# Mutating a minibinder against arsenate reductase ArsC from Deefgea

Target sequence: MKPYSVLFICSDNAIRSPIAEAIMNHFFADRFIAYSAGSNAQAELHPLTIATLQHFGLTPPSQPKSWNTFLLAGAPEMDFIFTLDDCATNEACPTWPGGPLIAHWNVEDPSLRYQEIDRRKAFHDVFLFIKHRIDLLAALPMEKLAHLALQHHVQQIGQSTPAR

Starting binder sequence: GPRRLVEAFLAFSEDDKYFVIIDLQTPIDFPQPPALRREAERIAREFAAMSEAERRAVLDALREALDEDLYEDLREVLERR

This is the structural model for those sequences.
Amino acid sequence: MKPYSVLFICSDNAIRSPIAEAIMNHFFADRFIAYSAGSNAQAELHPLTIATLQHFGLTPPSQPKSWNTFLLAGAPEMDFIFTLDDCATNEACPTWPGGPLIAHWNVEDPSLRYQEIDRRKAFHDVFLFIKHRIDLLAALPMEKLAHLALQHHVQQIGQSTPAR
Amino acid sequence: GPRRLVEAFLAFSEDDKYFVIIDLQTPIDFPQPPALRREAERIAREFAAMSEAERRAVLDALREALDEDLYEDLREVLERR
Repeated sequence: MKPYSVLFICSDNAIRSPIAEAIMNHFFADRFIAYSAGSNAQAELHPLTIATLQHFGLTPPSQPKSWNTFLLAGAPEMDFIFTLDDCATNEACPTWPGGPLIAHWNVEDPSLRYQEIDRRKAFHDVFLFIKHRIDLLAALPMEKLAHLALQHHVQQIGQSTPAR
Repeated sequence: GPRRLVEAFLAFSEDDKYFVIIDLQTPIDFPQPPALRREAERIAREFAAMSEAERRAVLDALREALDEDLYEDLREVLERR
């Protein structure tokens, strides 16, 4: 069975979307092939992205890249596209080839905390939050769901938060 | 004892020192928890099992070896028991 192709997008492609890419490819490689990209990609992954992924035993993905990479002829077509911030909600959002299912899974930017311990904890918490949503996606019986039902469930995951 | 616990914590990298504190602050339901989390929990259990005099000796040694902010963050999670 062919795995689903998934693109995670945030503005910088240095924090949230590479975390999501690494999680999906590590835990669900048999069912998904994940990529990430940015609407305004940074040059490098954030150091705390790398430290957090390594703490959880995951391999950091390659350098950030522009979402324009996925609009080129010959680029893989996506089954799912997940936006992790508001970078794709306005007039700049591209029309993605292949008609992927698009869902908005917004996650707060963990790098904005002032105190170092708080910032490091925010990266740790973002990892767990994204993992939670990916686990929910992976639990869906996608092959058995009608397209409208699948779209509803995937979008509802974007409303979920881990239990307290 | 006290010396071993202090030496174990001081041997962690800068990033891992913060992860020990964070792991102790955060209840986690992760199917395969990081190896460092198990070590962090062992340190906390050993500290909690110590006498008051031994706990003081640990905290005094850590205060001397760590910068103030990191020491205070670690003390808070260790004394939360």

Every structure and effect described here is a computed prediction, and none comes from measurement.

## Design 1: F19R

Problem: In what direction, if any, would F19R, in the binder's second helix, move predicted binding?

Solution: Sharply downward. F19 rests against target A51, H55 and H124, whereas the arginine variant cannot be placed reliably. A flexible, charged side chain probably suits this patch less than an aromatic ring does. The starting binder remains the incumbent, the best design so far.

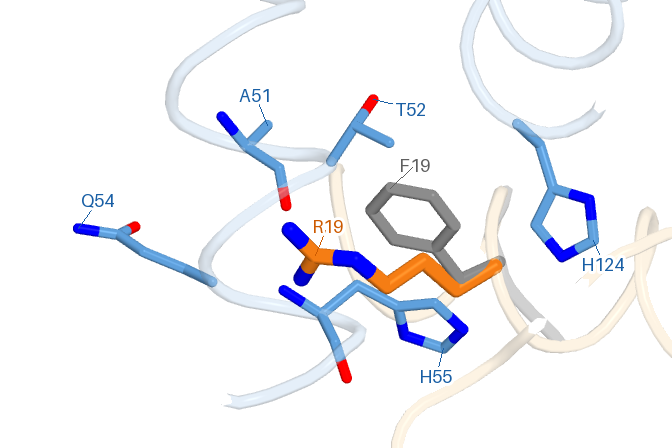
F19R laid onto the incumbent's pose, with the old side chain gray, the new one orange, and target A51, T52, Q54, H55 and H124 blue. Each close-up shows one of several predicted models, with close polar atoms joined by dashes; the text goes by what most predictions agree on, which may be fewer bonds.

## Design 2: F19Q

Problem: Does F19Q enhance the binder's predicted affinity?

Solution: No, it reduces it. Glutamine touches target H55 and hydrogen-bonds to it, but loses the ring's contacts with A51 and H124. The polar bond apparently cannot repay that loss, and the incumbent stays.

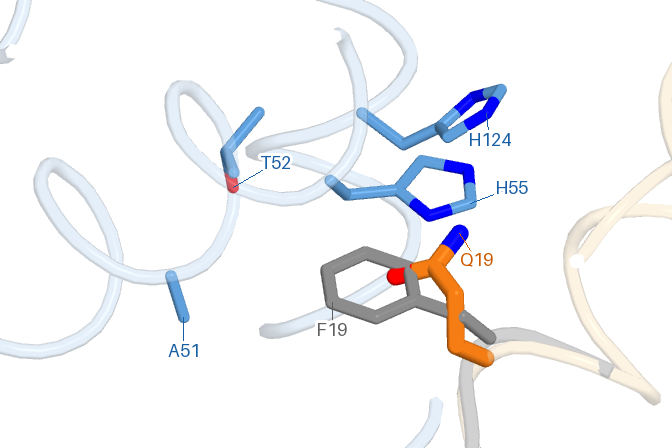
F19Q beside target A51, T52, H55 and H124.

## Design 3: F19I

Problem: Is the binder's F19I variant worth pursuing?

Solution: No, it is predicted to bind far worse. No dependable complex emerges, so F19 stays. Isoleucine is hydrophobic but branched, which suggests that target A51, H55 and H124 need more than a greasy neighbour.

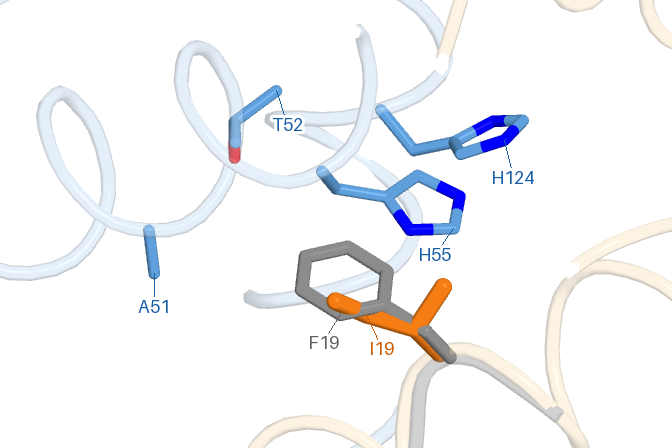
F19I overlaid on the incumbent's pose, near target A51, H55 and H124.

## Design 4: D15P

Problem: Comment on whether D15P, in binder helix 2, favours or disfavours binding.

Solution: It strongly disfavours predicted binding. D15 forms a salt bridge with target R120, while the variant's placement is uncertain. Proline removes the charge and can distort a helix, and either could be responsible. D15 stays.

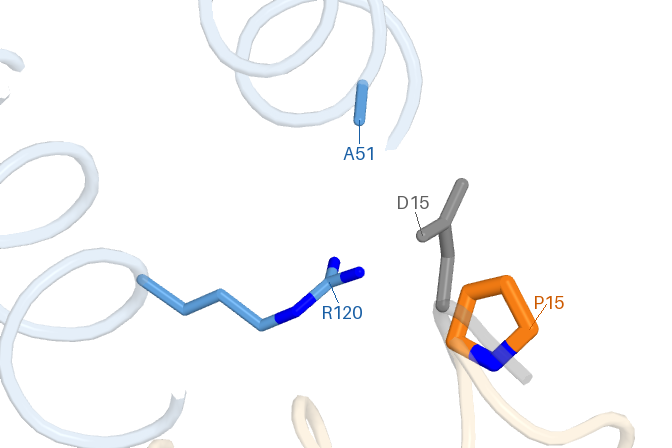
D15P with target A51 and R120.

## Design 5: D73M

Problem: Answer with up, down, or flat: how does D73M, in binder helix 5, affect predicted binding?

Solution: Flat. Aspartate and methionine both lie against target I117, and the longer, nonpolar side chain brings no evident benefit. The incumbent is unchanged.

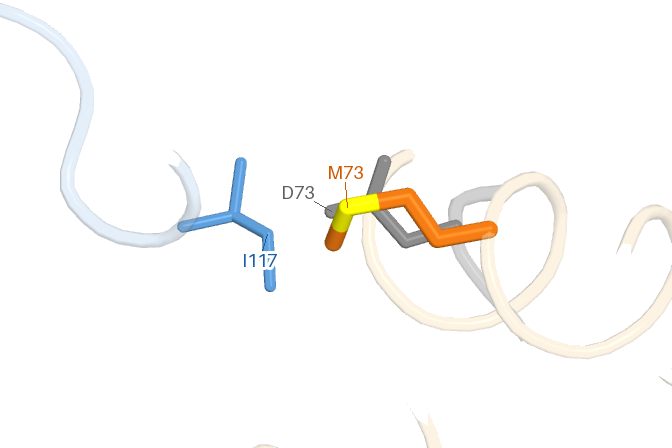
D73M next to target I117.

## Design 6: F19L

Problem: Quick sanity check on binder mutation F19L: gain, loss, or wash?

Solution: A large predicted loss. The variant finds no convincing position on the target. Leucine presumably lacks the flat face that phenylalanine offers target H55 and H124, and F19 is retained.

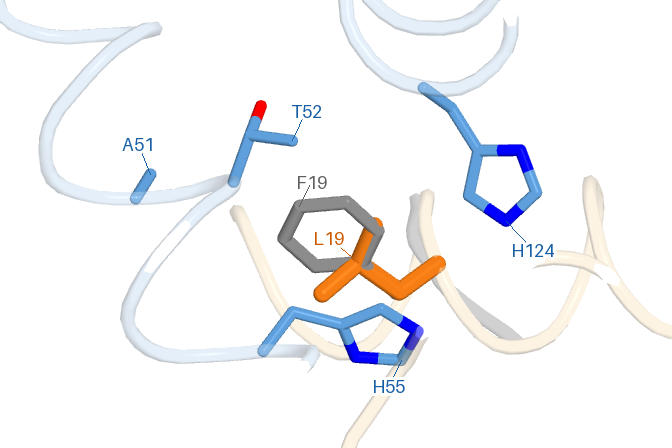
F19L laid onto the incumbent's pose, beside target A51, H55 and H124.

## Design 7: D23H

Problem: Which way, if any, would D23H, in binder helix 2, move predicted binding?

Solution: Far downward. D23 hydrogen-bonds to target H55 and H124, but with histidine the binding arrangement becomes uncertain. A carboxylate is plausibly a better partner for those histidines than another bulky imidazole. The incumbent holds.

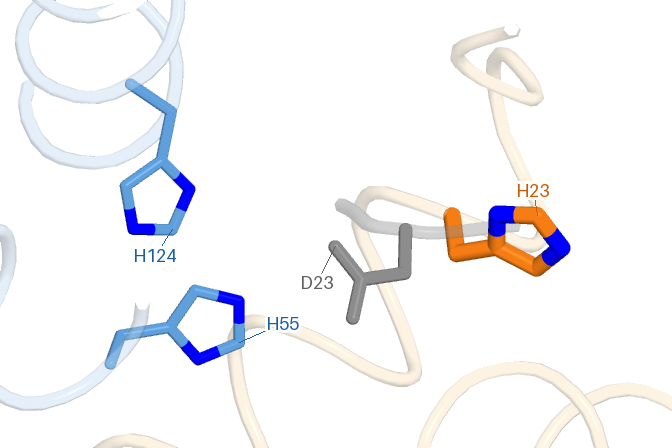
D23H with target H55 and H124.

## Design 8: F30Y

Problem: Does F30Y, in a binder loop, enhance binding to the target?

Solution: Yes, it enhances predicted binding. F30 contacts target F27, F56, F127, L128 and K131, and tyrosine keeps only F56 and L128. Its hydroxyl may suit a partly exposed site, but the contacts do not explain the gain. This variant becomes the incumbent.

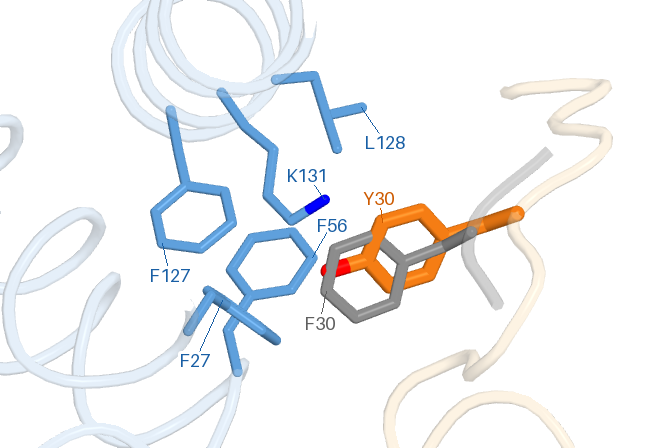
F30Y among target F27, F56, F127, L128 and K131.

## Design 9: D23E

Problem: Is adding D23E to binder helix 2 worth pursuing?

Solution: Yes, it is predicted to bind better. In the incumbent, D23 hydrogen-bonds only to target H55. Glutamate bonds to both H55 and H124 and also leans on H55, probably because its extra methylene gives the same charge more reach. Elsewhere, binder Y18 gains a hydrogen bond to target E116. The incumbent is now F30Y+D23E.

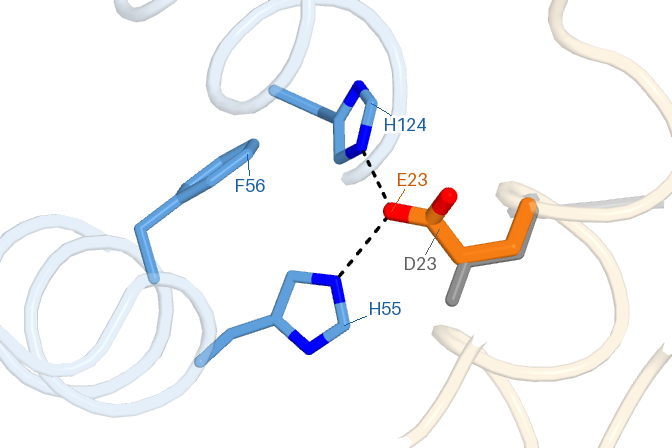
D23E near target H55, F56 and H124.

## Design 10: F19N

Problem: Comment on whether binder mutation F19N favours or disfavours binding.

Solution: It heavily disfavours predicted binding. The modelled complex is no longer trustworthy. Small, polar asparagine seems unable to replace a ring spanning target A51, H55 and H124, and the incumbent stays.

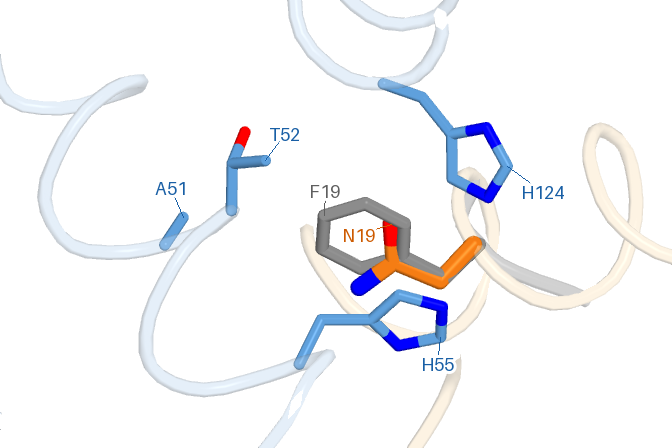
F19N superimposed on the incumbent's pose, with target A51, H55 and H124.

## Design 11: P34L

Problem: Up, down, or flat: how does P34L, in a binder loop, affect predicted binding?

Solution: Down. Proline touches target H55 and F56, and leucine only F56. Binder D15 picks up target A51, and binder I28 picks up F56 and H124. However, binder Y18 loses its hydrogen bond to target E116, and binder Y30 leaves target L128. Proline's rigidity may help hold the interface in register. P34 stays.

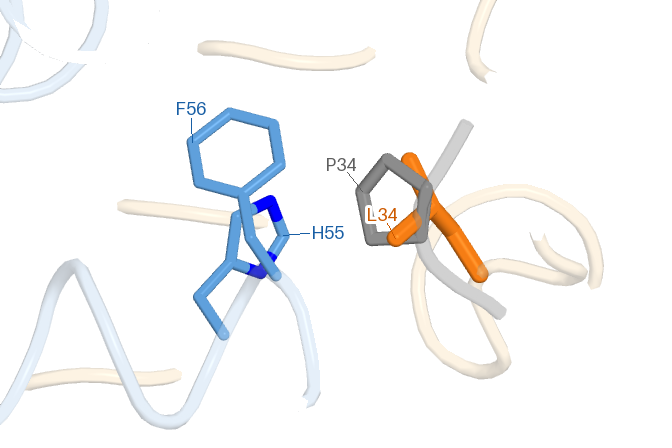
P34L beside target H55 and F56.

## Design 12: D73A

Problem: Quick check on D73A, in binder helix 5: gain, loss, or wash?

Solution: A predicted gain. Aspartate sits against target I117, which alanine only grazes. Removing a charge beside a hydrophobic residue may help, but methionine did that without benefit, so small size may matter too. No added contact accounts for the result. The incumbent becomes F30Y+D23E+D73A.

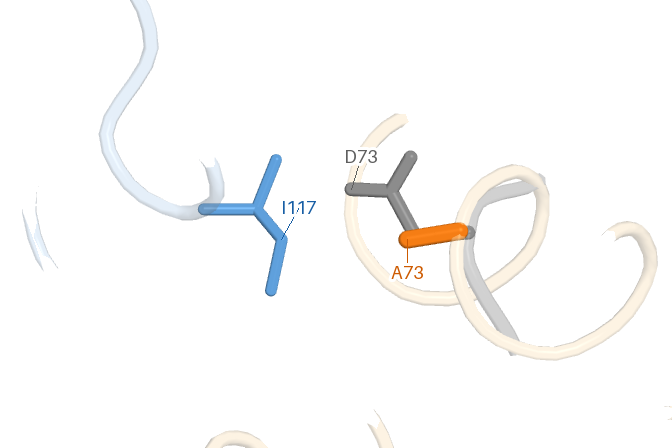
D73A next to target I117.

## Design 13: Y18E

Problem: In what direction, if any, would Y18E, in binder helix 2, move predicted binding?

Solution: Steeply downward. Y18 lies along target E116, I117 and R120 and hydrogen-bonds to E116. Glutamate still touches I117 and forms a salt bridge with R120, but brings its negative charge close to E116. Repulsion and loss of the ring probably outweigh the bridge. Binder F19 also trades target T52 for R120, and binder Y30 loses target H124. Y18 stays.

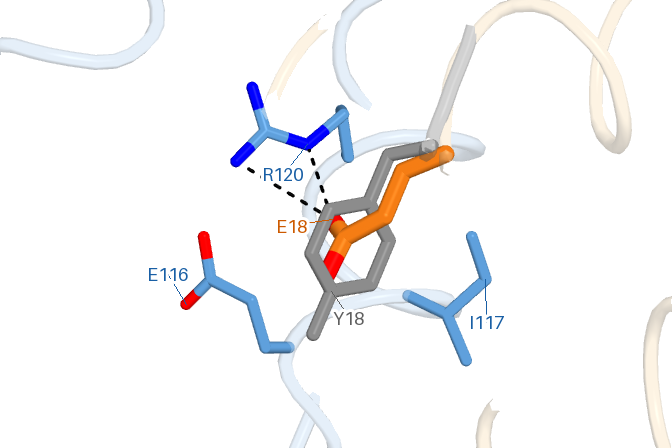
Y18E with target E116, I117 and R120.

## Design 14: Y18F

Problem: Does Y18F enhance the binder's predicted affinity?

Solution: No, it is essentially unaltered. Phenylalanine gives up the hydrogen bond to target E116 but still covers E116, I117 and R120. The ring therefore seems to matter more than the hydroxyl. The incumbent keeps tyrosine.

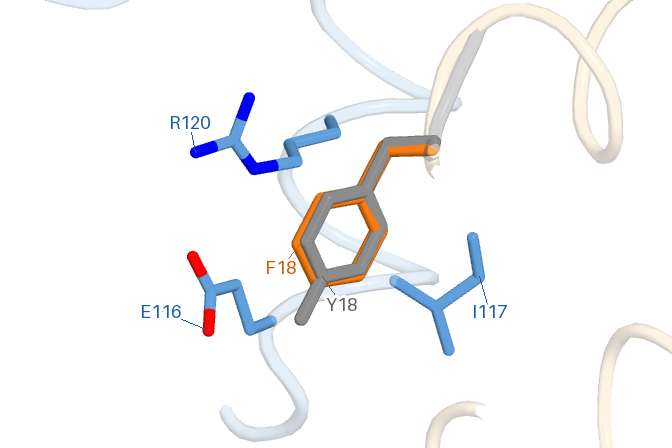
Y18F with target E116, I117 and R120.

## Design 15: F19I

Problem: Is F19I worth pursuing in a binder that now carries F30Y+D23E+D73A?

Solution: No, predicted binding is again far worse. F19 now contacts target T52 as well as A51, H55 and H124, and isoleucine still yields no reliable arrangement. The accumulated mutations do not appear to make the ring dispensable, and it stays.

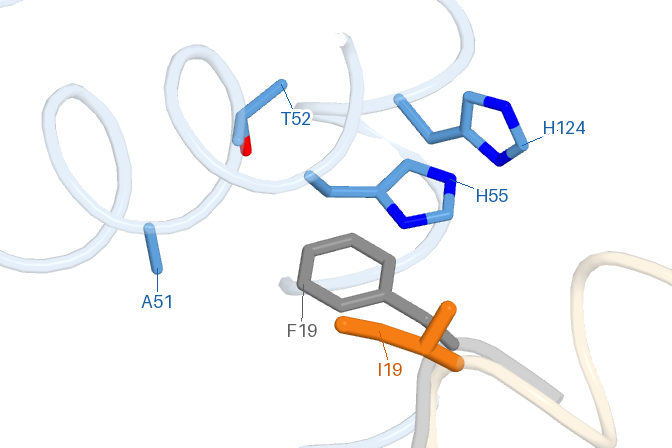
F19I near target A51, T52, H55 and H124.

## Design 16: I22P

Problem: Does I22P, in binder helix 2, favour or disfavour binding?

Solution: It greatly disfavours predicted binding. I22 nestles among target I117, R120, K121 and H124, while proline reaches only K121 and H124. Binder A73 gains contact with target I117, but binder Y18 loses its hydrogen bond to target E116, and binder Y30 parts from target H124. Proline probably disturbs the helix as well as filling less space. I22 stays.

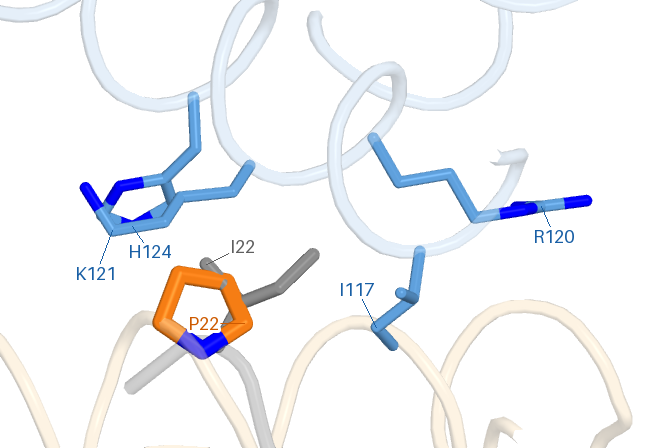
I22P among target I117, R120, K121 and H124.

## Design 17: I21V

Problem: Up, down, or flat: how does I21V, in binder helix 2, affect predicted binding?

Solution: Flat. Both side chains meet target I117, and binder A73 now rests against it too. Isoleucine's extra carbon seems unnecessary, and the incumbent is unchanged.

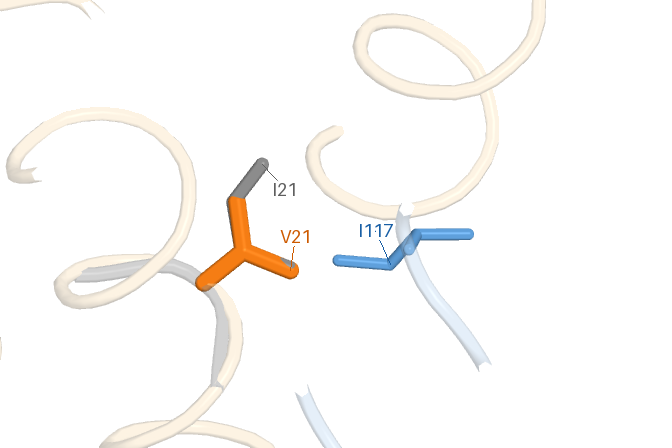
I21V beside target I117.

## The final design: D23E+F30Y+D73A

The best design overall is predicted to bind far better than the start, with a confidently modelled interface.

Final binder sequence: GPRRLVEAFLAFSEDDKYFVIIELQTPIDYPQPPALRREAERIAREFAAMSEAERRAVLDALREALDEDLYEALREVLERR

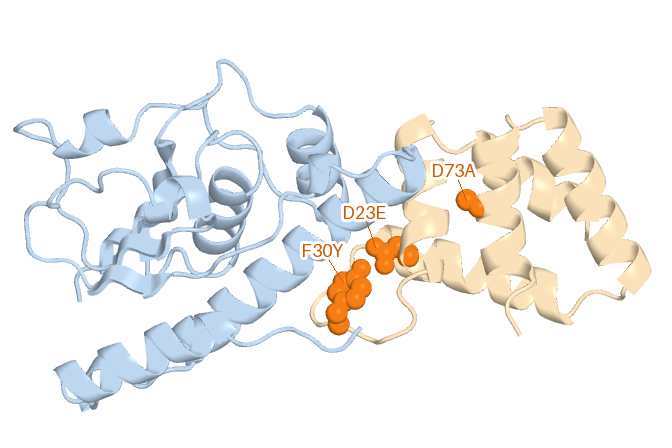
The final complex, with the target pale blue, the binder pale orange, and the mutated side chains E23, Y30 and A73 as orange spheres.

## What this target wants from a binder

The predictions favour an interface carried by binder helix 2. Phenylalanine at 19, facing target A51, T52, H55 and H124, outperforms every replacement tried. Position 18 favours an aromatic ring along target E116, I117 and R120, and isoleucine at 22 fills the adjoining surface. Acidic side chains suit position 15, opposite target R120, and position 23, where glutamate reaches both target H55 and H124.

Outside that helix, the predictions favour tyrosine at binder position 30 and proline at 34, both against target F56, and a small alanine at 73. Binder position 21 accepts either isoleucine or valine.

They argue against proline at binder positions 15 and 22, glutamate at 18, histidine at 23, leucine at 34, and giving up the aromatic ring at 19.